The target is the protein component of ribonuclease P from Betaproteobacteria.

Target sequence: MPKSHRLRKANEFSSVIQFKCSASSEFLQIFAKPNNLAHSRLGLIVASKIEQLAAKRNRVKRLLRELFREQQRDLAGLDMVVRLRRPVIRDDSSRMIDEARALMLQLQRCCG

Starting nanobody, numbered sequentially along the chain: EVQLVESGGGLVQAGGSLRLSCVASGIISDDNVMAWYRQPPGNERDWVATILDDLTFYADSVKGRFTVSRDNAKNTLYLQMNSLEPEDTATYYCWDYFRNIWGQGTLVTVSS

A model of the two together, with the target as the first chain:
Amino acid sequence: MPKSHRLRKANEFSSVIQFKCSASSEFLQIFAKPNNLAHSRLGLIVASKIEQLAAKRNRVKRLLRELFREQQRDLAGLDMVVRLRRPVIRDDSSRMIDEARALMLQLQRCCG
Amino acid sequence: EVQLVESGGGLVQAGGSLRLSCVASGIISDDNVMAWYRQPPGNERDWVATILDDLTFYADSVKGRFTVSRDNAKNTLYLQMNSLEPEDTATYYCWDYFRNIWGQGTLVTVSS
């Protein structure tokens, strides 16, 4: 995922959160805000208190970035912040990704 | 049904400090997104600070002077306000993002 498609600065994250467009599931909370770009941008919050092993945090980030890349055309014009709410063990990975798809679709209607 | 009650407002001289509290009648957890907003007299409600898990975000006008925190055991959100200015005069509200509920507000008046 190109660096231009990532939210990196704290003010970028807070701007998306301030828009008051969000949805939650068992594993995830997603915030969204319209941008004025031809593409979408992704910010990830995977806190060490939620997932203590760095390798597992990186795995969650990789899975979510892969999903976001696949959904890029459908999410064009939105900035999104995705927060992990619970640890993801191996058996839960597909369920977390299914939740992310459903939440992203829901937020397209709210924000798009 | 969950209710939010703010307290700790009052009259304070410029340069002073106040600590606001927001007590929830229901459970507050790290999964809840909580925020402080303020409404200056005759103006719209403005965002002040957000807390999400261990992450805090601040409006530029209060960054470095205000600190948001939470005590989940007491179901309480705090706003520590330092170096207060007359422009900080407002009714301060806490907000539970997940439940989309507001408190009744607490008035802060900063005199010069």
């Amino acid at each position: 995922m190109p660096k231009s498609h990532r939210l990196r600065k704290a003010n970028e994250f807070s701007s998306v959160i301030q828009f008051k467009c969000s949805a939650s599931s068992e594993f995830l909370q997603i915030f969204a805000k319209p941008n004025n770009l031809a593409h979408s941008r992704l910010g990830l919050i995977v806190a060490s208190k939620i997932e203590q092993l760095a390798a597992k945090r990186n795995r969650v980030k990789r899975l979510l970035r892969e999903l976001f890349r696949e959904q890029q055309r459908d999410l064009a014009g939105l900035d999104m912040v995705v927060r992990l709410r619970r640890p993801v063990i191996r058996d839960d990975s597909s369920r977390m990704i299914d939740e992310a798809r459903a939440l992203m679709l829901q937020l397209q209607r709210c924000c798009g | 049904e969950v209710q939010l009650v703010e307290s700790g407002g009052g009259l304070v001289q410029a340069g002073g400090s106040l600590r606001l509290s927001c007590v929830a009648s229901g459970i507050i957890s790290d999964d809840n997104v909580m925020a402080w907003y303020r409404q200056p007299p005759g103006n719209e409600r403005d965002w002040v600070a957000t807390i999400l898990d261990d992450l805090t975000f601040y409006a530029d006008s209060v960054k470095g002077r205000f600190t948001v925190s939470r005590d989940n055991a007491k179901n309480t959100l705090y706003l520590q306000m330092n170096s207060l200015e007359p422009e900080d005069t407002a009714t301060y509200y806490c907000w539970d993002y997940f439940r989309n509920i507001w408190g009744q507000g607490t008035l802060v008046t900063v005199s010069s």

Every complex described here is a computer model, and every binding outcome is a prediction rather than a measurement.

What does Leu52→Met do to the starting design? In the binder's CDR2, Leu52 rests against the target's Phe31 and Arg83. The edit is predicted to diminish binding, and the starting design remains the template. The variant has no reliable pose to inspect, but a branched side chain may fill this spot better than a longer, more flexible one.

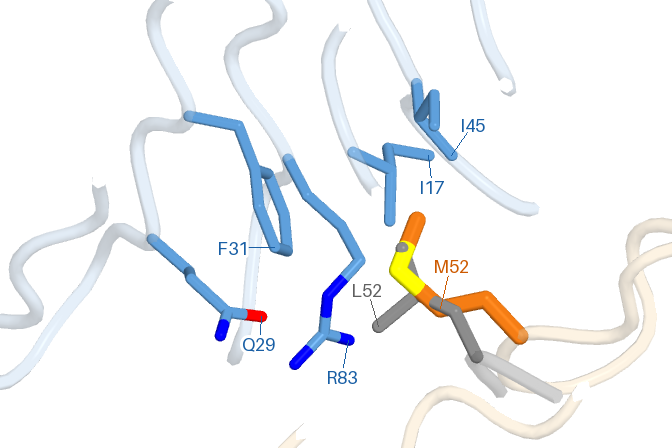
Leu52→Met near the target's Phe31, Ile45 and Arg83, with the old side chain gray, the new one orange and target residues blue. Each close-up shows one of several predicted models, with close polar atoms joined by dashes; the text follows the consensus of the predictions, so the two can differ.

How does Asp31→Gln fare? Asp31, in the binder's CDR1, forms salt bridges with the target's Arg83 and Arg85 and also lies against Arg85. The variant underperforms in silico and is dropped. Its placement is uncertain, though a neutral amide plausibly suits these arginines less well than a short acid.

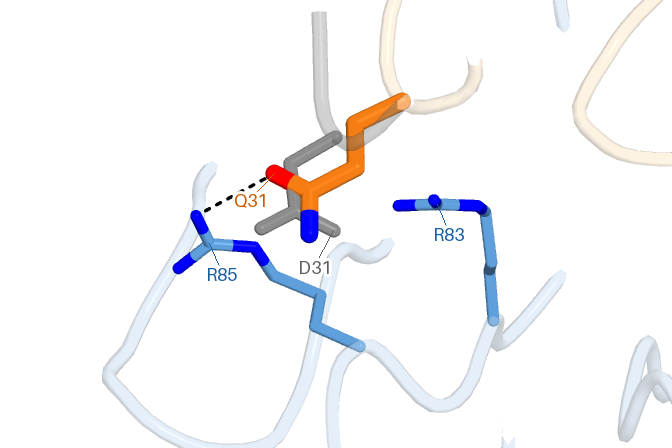
Asp31→Gln beside the target's Arg83 and Arg85.

What about Leu55→Val? This CDR2 leucine touches Ile45, on a strand of the target. Predicted binding is stronger, and the variant becomes the template. Valine keeps the Ile45 contact, the binder's Phe57 now reaches Ile45 too, and its Asn100 packs against and hydrogen-bonds to the target's Lys20. The smaller side chain may let the nanobody settle more snugly.

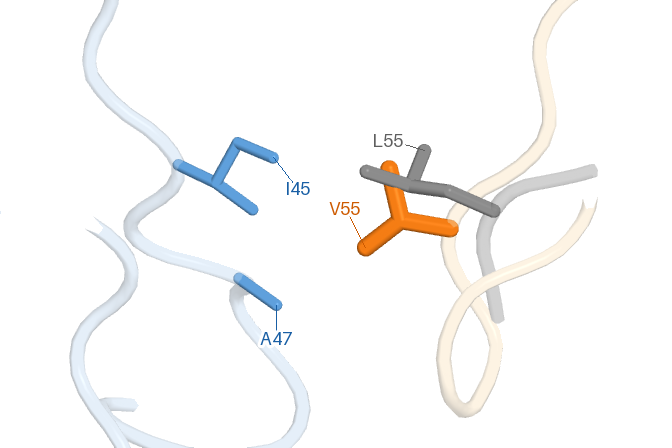
Leu55→Val with the target's Ile45 and Ala47.

What happens with Val33→Trp? The binder's Val33, in CDR1, sits against a hydrophobic patch formed by the target's Ile17 and Phe31. The edit is expected to hurt badly, so valine stays. No dependable pose emerges, and the likeliest explanation is that the indole is too bulky for the space.

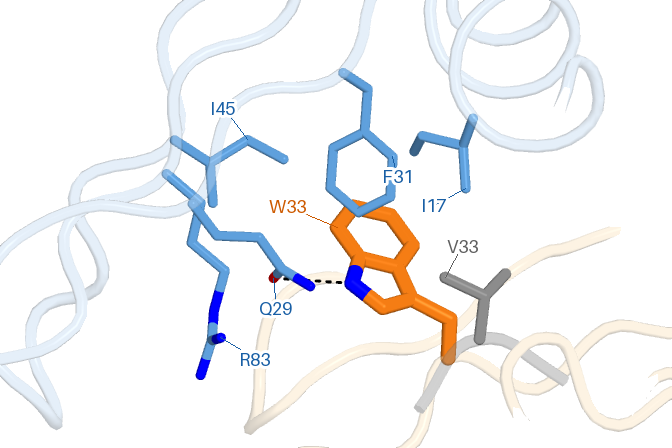
Val33→Trp among the target's Ile17, Phe31 and Arg83.

How does the interface respond to Asp54→Arg? Asp54, in CDR2, makes a salt bridge with Lys49 in a target loop. Predicted binding is far weaker, and the edit is discarded. The model cannot place this variant with confidence, but a long, positive side chain would probably be repelled by the lysine.

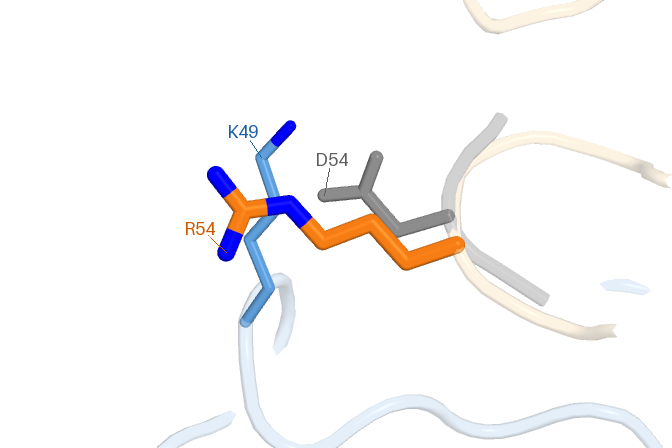
Asp54→Arg next to the target's Lys49.

And Asp53→Leu, one position earlier? The binder's Asp53 pairs its negative charge with the target's Lys49 and Arg83. This variant underperforms by a wide margin in silico, leaving the template as it was. Its pose is unresolved. Leucine is similar in shape to aspartate but cannot form salt bridges, which suggests that an acid, or at least a polar group, matters here.

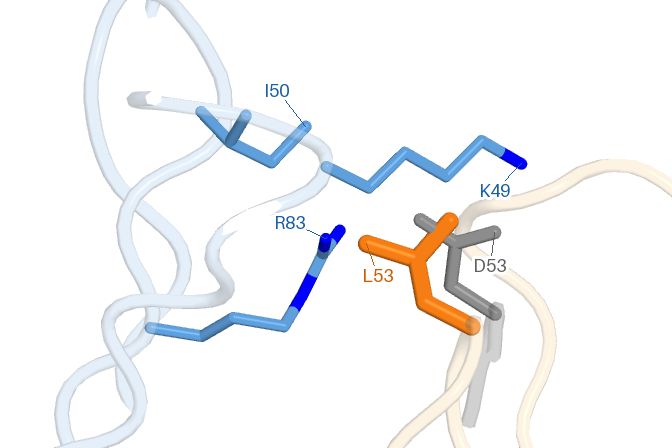
Asp53→Leu with the target's Lys49, Ile50 and Arg83.

What comes of Ala35→Asn + Asp54→Glu? The binder's Ala35, in CDR1, only grazes the target's Gln18, while Asp54 has its salt bridge to Lys49. Together the edits are predicted to diminish binding, and neither is kept. Asn35 still hardly reaches Gln18, and Glu54 lies against Lys49 without the salt bridge. The longer acid may be poorly positioned, but either edit could be responsible.

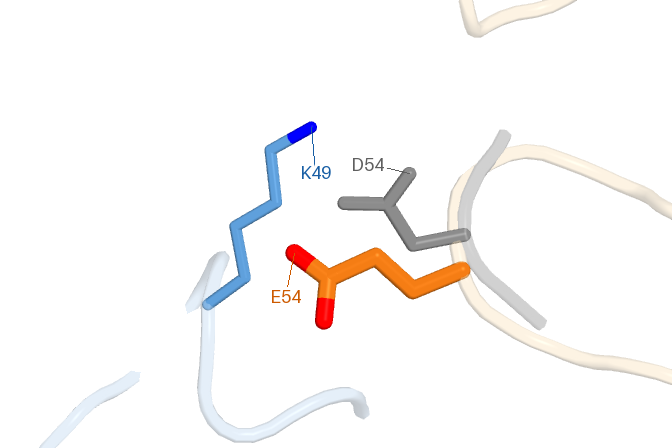
Asp54→Glu, one of the paired edits, beside the target's Lys49.

Where does Phe57→Val lead? The binder's Phe57, in CDR2, spans Ala10, Phe13 and Ile17 on a target helix, along with Ile45. The edit is expected to hurt severely and is set aside. There is no trustworthy pose, but valine is probably too short to reach across this hydrophobic surface.

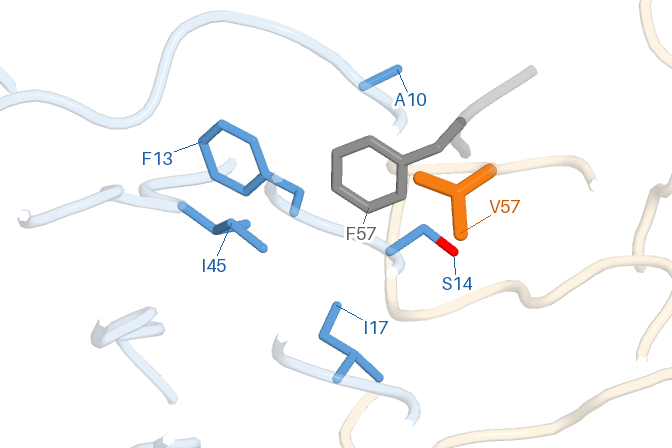
Phe57→Val facing the target's Ala10, Phe13, Ile17 and Ile45.

What of Phe57→Tyr? This adds a hydroxyl to the binder ring that contacts the target's Ala10, Phe13, Ile17 and Ile45. Predicted binding drops sharply, so the template keeps phenylalanine. Again the pose is uncertain. The hydroxyl may crowd the site, or be buried without a hydrogen-bonding partner.

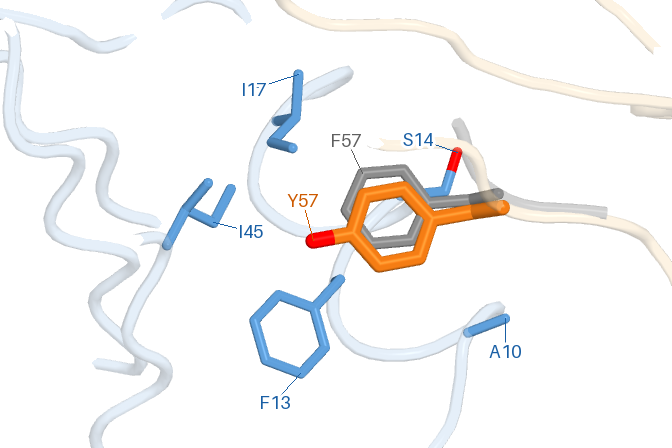
Phe57→Tyr facing the target's Ala10, Phe13, Ile17 and Ile45.

How does Val33→Ile compare with the template? It adds a single carbon to the binder side chain touching the target's Ile17 and Phe31. The variant outperforms in silico and is carried forward. Ile33 keeps both contacts and likely fills the space better, without tryptophan's bulk. Nearby, the binder's Asp30 comes to rest on Lys49, and Leu52 on Ile45. Asp31 trades a backbone hydrogen bond with Gln29 for one with Arg83 and loses its salt bridges to Arg83 and Arg85, so those bridges appear dispensable in this setting.

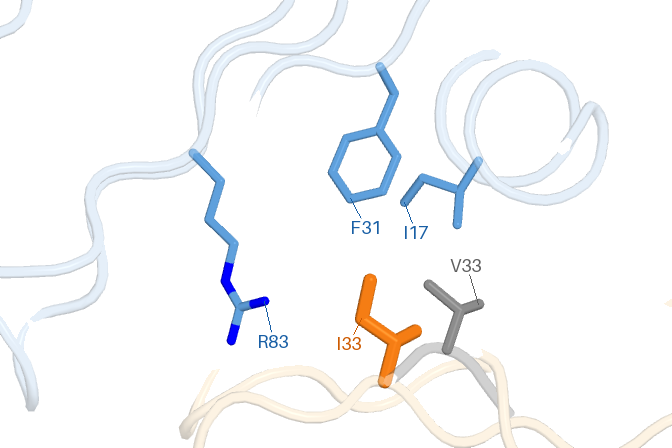
Val33→Ile with the target's Ile17, Phe31 and Arg83.

What is the effect of Leu52→Ile + Phe98→Lys? The binder's Leu52 now contacts the target's Ile45 and Arg83, while Phe98, in CDR3, merely brushes Lys20. The pair is predicted to boost binding, and both edits enter the template. Ile52 keeps only the Arg83 contact, and Lys98 stays at the fringe of Lys20. The binder's Asp30 loses its packing and salt bridge with Lys49, and Ile33 slips off Ile17. These contacts do not explain the gain, and neither edit can be credited alone.

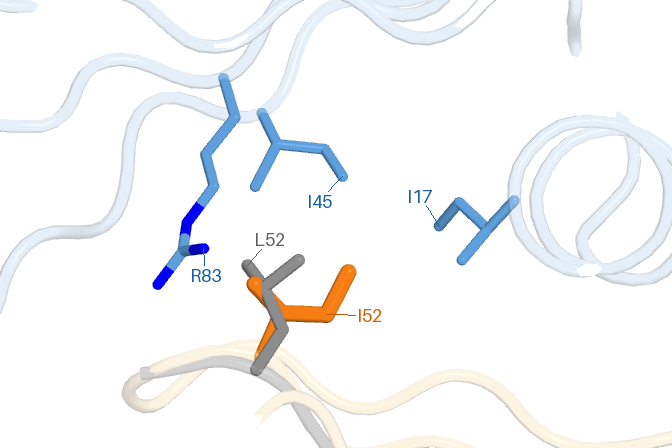
Leu52→Ile, one of the paired edits, near the target's Ile17, Ile45 and Arg83.

What does Tyr97→Leu change? In the binder's CDR3, Tyr97 lies against the target's Ile17, Lys20 and Phe31, with a backbone hydrogen bond to Lys20 and another hydrogen bond to Ser22. Predicted binding is much weaker, so tyrosine stays. Leu97 touches only Ile17. The binder regains salt bridges from Asp30 to Lys49 and from Asp31 to Arg83, plus the contact between Ile33 and Ile17, but these evidently do not compensate. Losing the side chain's ability to hydrogen-bond may be part of the cost.

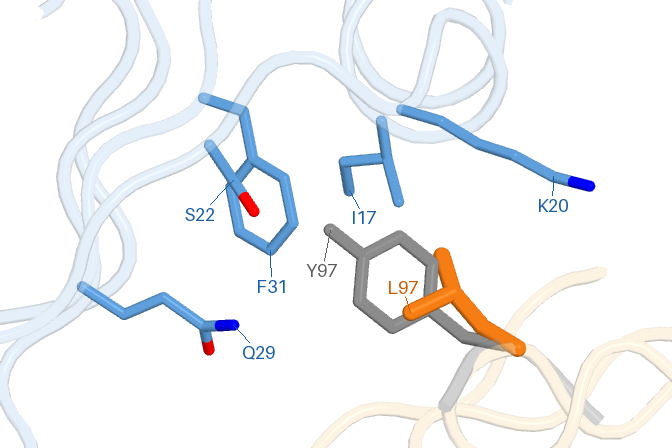
Tyr97→Leu among the target's Ile17, Lys20, Ser22 and Phe31.

How does Phe57→Leu turn out? In the current template, the binder's Phe57 touches the target's Ala10, Phe13 and Ile45. The edit is expected to help, and it is adopted. Leu57 holds on to Ala10 and Phe13 but gives up Ile45. Elsewhere, the binder's Ile52 picks up Ile45, Asp53 meets Ala47, and Trp95 meets Ile17. Leucine seems long enough to reach the helix, where valine may have fallen short, yet compact enough to let other residues close in.

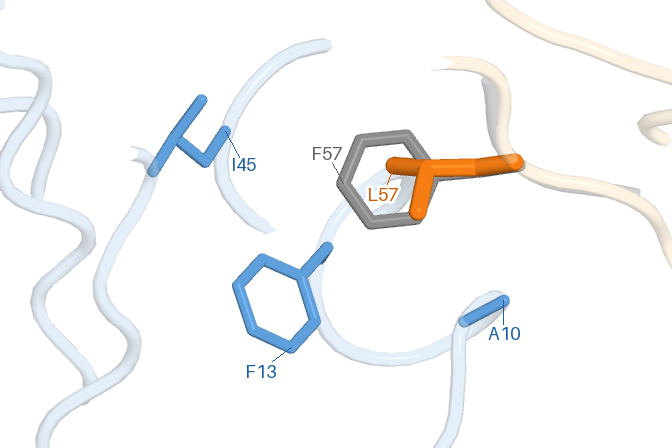
Phe57→Leu with the target's Ala10, Phe13 and Ile45.

What follows from Ile33→Glu? The binder's Ile33 sits on the target's Ile17 and Phe31. The variant falls far behind in silico and is not retained. The nanobody takes a different pose, with Glu33 against the target's Arg59 and salt-bridged to Arg62. A charge is probably unwelcome on the original hydrophobic patch, and the new pairing does not make up for leaving it.

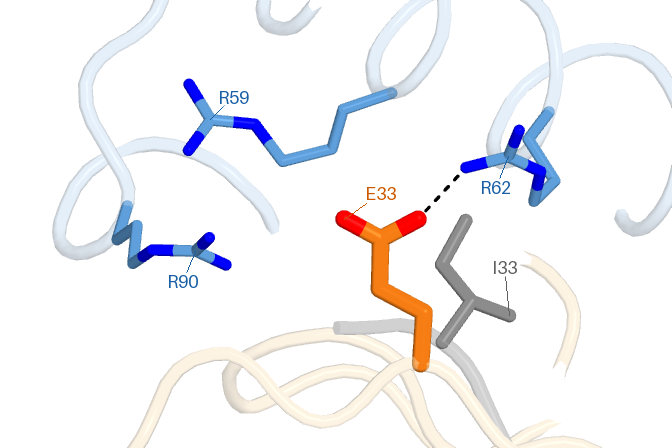
Ile33→Glu near the target's Arg59, Arg62 and Arg90, with the old binder laid onto the new pose.

What happens with Asp54→Gly? The binder's Asp54 now hydrogen-bonds to the target's Ser48 and to the backbone of Lys49, and also leans on Lys49. Predicted binding is essentially unchanged, and the template keeps aspartate. Gly54 makes no lasting contact, while the binder's Asp53 loses Ala47 and Val55 loses Ile45. The acid thus seems optional here, and arginine's poor showing more likely came from the charge or bulk it introduced.

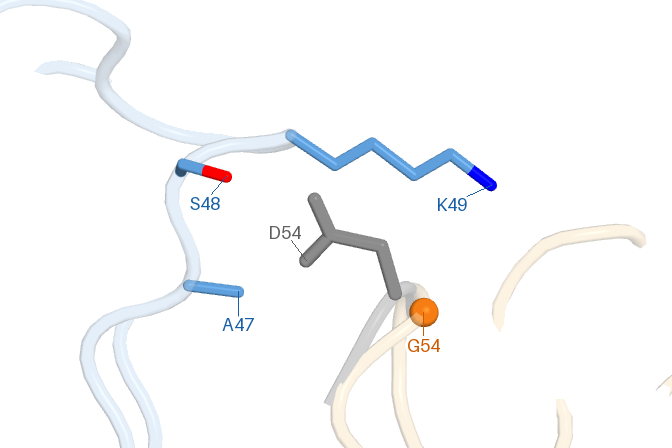
Asp54→Gly beside the target's Ala47, Ser48 and Lys49.

And Asp30→Pro? This CDR1 aspartate has only a glancing contact with the target's Lys49. The variant performs about the same in silico, so the template stands. Pro30 has no persistent contact with the target, consistent with a peripheral position that contributes little.

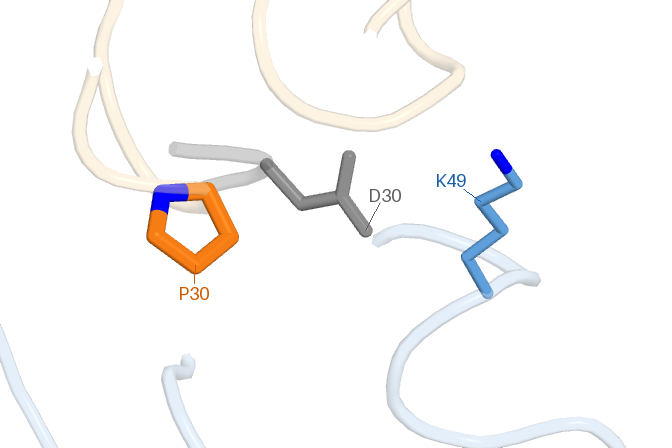
Asp30→Pro near the target's Lys49.

What does Leu57→Tyr bring? The binder's Leu57 nestles against the target's Ala10 and Phe13. The edit is predicted to diminish binding greatly, and leucine stays. Tyr57 keeps both contacts and adds Ile45, but the binder's Asp53 loses Ala47, and Trp95 loses Ile17 and Gln18. The larger, hydroxyl-bearing ring may prop the surfaces apart, which would also fit the earlier tyrosine variant.

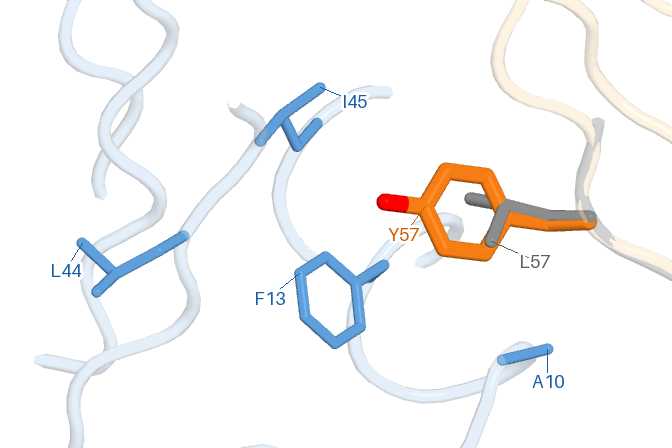
Leu57→Tyr with the target's Ala10, Phe13, Leu44 and Ile45.

How does Tyr97→Asn fare? The binder's Tyr97 still covers the target's Ile17, Lys20 and Phe31 and hydrogen-bonds with Lys20 and Ser22. Predicted binding holds roughly level, and tyrosine is retained. Asn97 instead hydrogen-bonds to the backbone of Ile17. The binder's Asp30 gains a backbone hydrogen bond with Arg83, while Trp95 loses Lys20. Since asparagine is tolerated and leucine is not, a hydrogen-bonding side chain may matter more here than an aromatic ring.

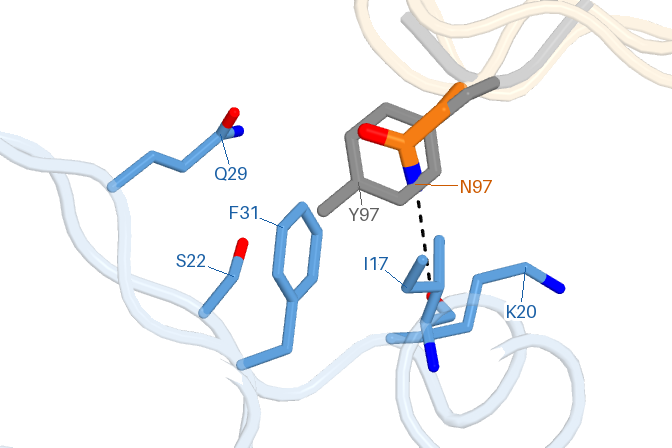
Tyr97→Asn among the target's Ile17, Lys20, Ser22 and Phe31.

The best design overall carries Val33→Ile + Leu52→Ile + Leu55→Val + Phe57→Leu + Phe98→Lys. It far outperforms the starting nanobody in silico, and its interface is modeled with confidence.

Final sequence: EVQLVESGGGLVQAGGSLRLSCVASGIISDDNIMAWYRQPPGNERDWVATIIDDVTLYADSVKGRFTVSRDNAKNTLYLQMNSLEPEDTATYYCWDYKRNIWGQGTLVTVSS

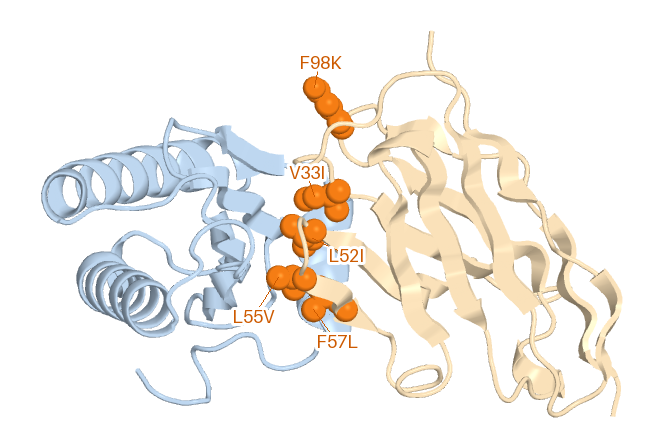
The whole final complex, with the target pale blue, the binder pale orange and the side chains that differ from the start as orange spheres.

For this target, the predictions favor medium-sized aliphatic side chains on the hydrophobic face of the helix and neighboring strands. The binder's Ile33 covers the target's Ile17 and Phe31, Val55 meets Ile45 and Ala47, and Leu57 fits against Ala10 and Phe13. Ile52 lies on Ile45 and Arg83, although it was only tested together with Lys98. Fit appears tight, with the models disfavoring tryptophan or glutamate at 33, methionine at 52, and valine or tyrosine at 57.

Around that core, the predictions favor an acid at binder position 53, salt-bridged to the target's Arg83, and a hydrogen-bonding side chain at 97, either tyrosine or asparagine. Leucine is best avoided at both. Asp31, which makes a backbone hydrogen bond with Arg83, is preferred over glutamine. Position 54 accepts aspartate or glycine but not arginine beside the target's Lys49, and position 30 tolerates proline.

The binder's Tyr37, Trp47, Trp95 and Asn100 complete the modeled interface along the target's helix and Lys20, but they were never varied, so their preferences remain unknown.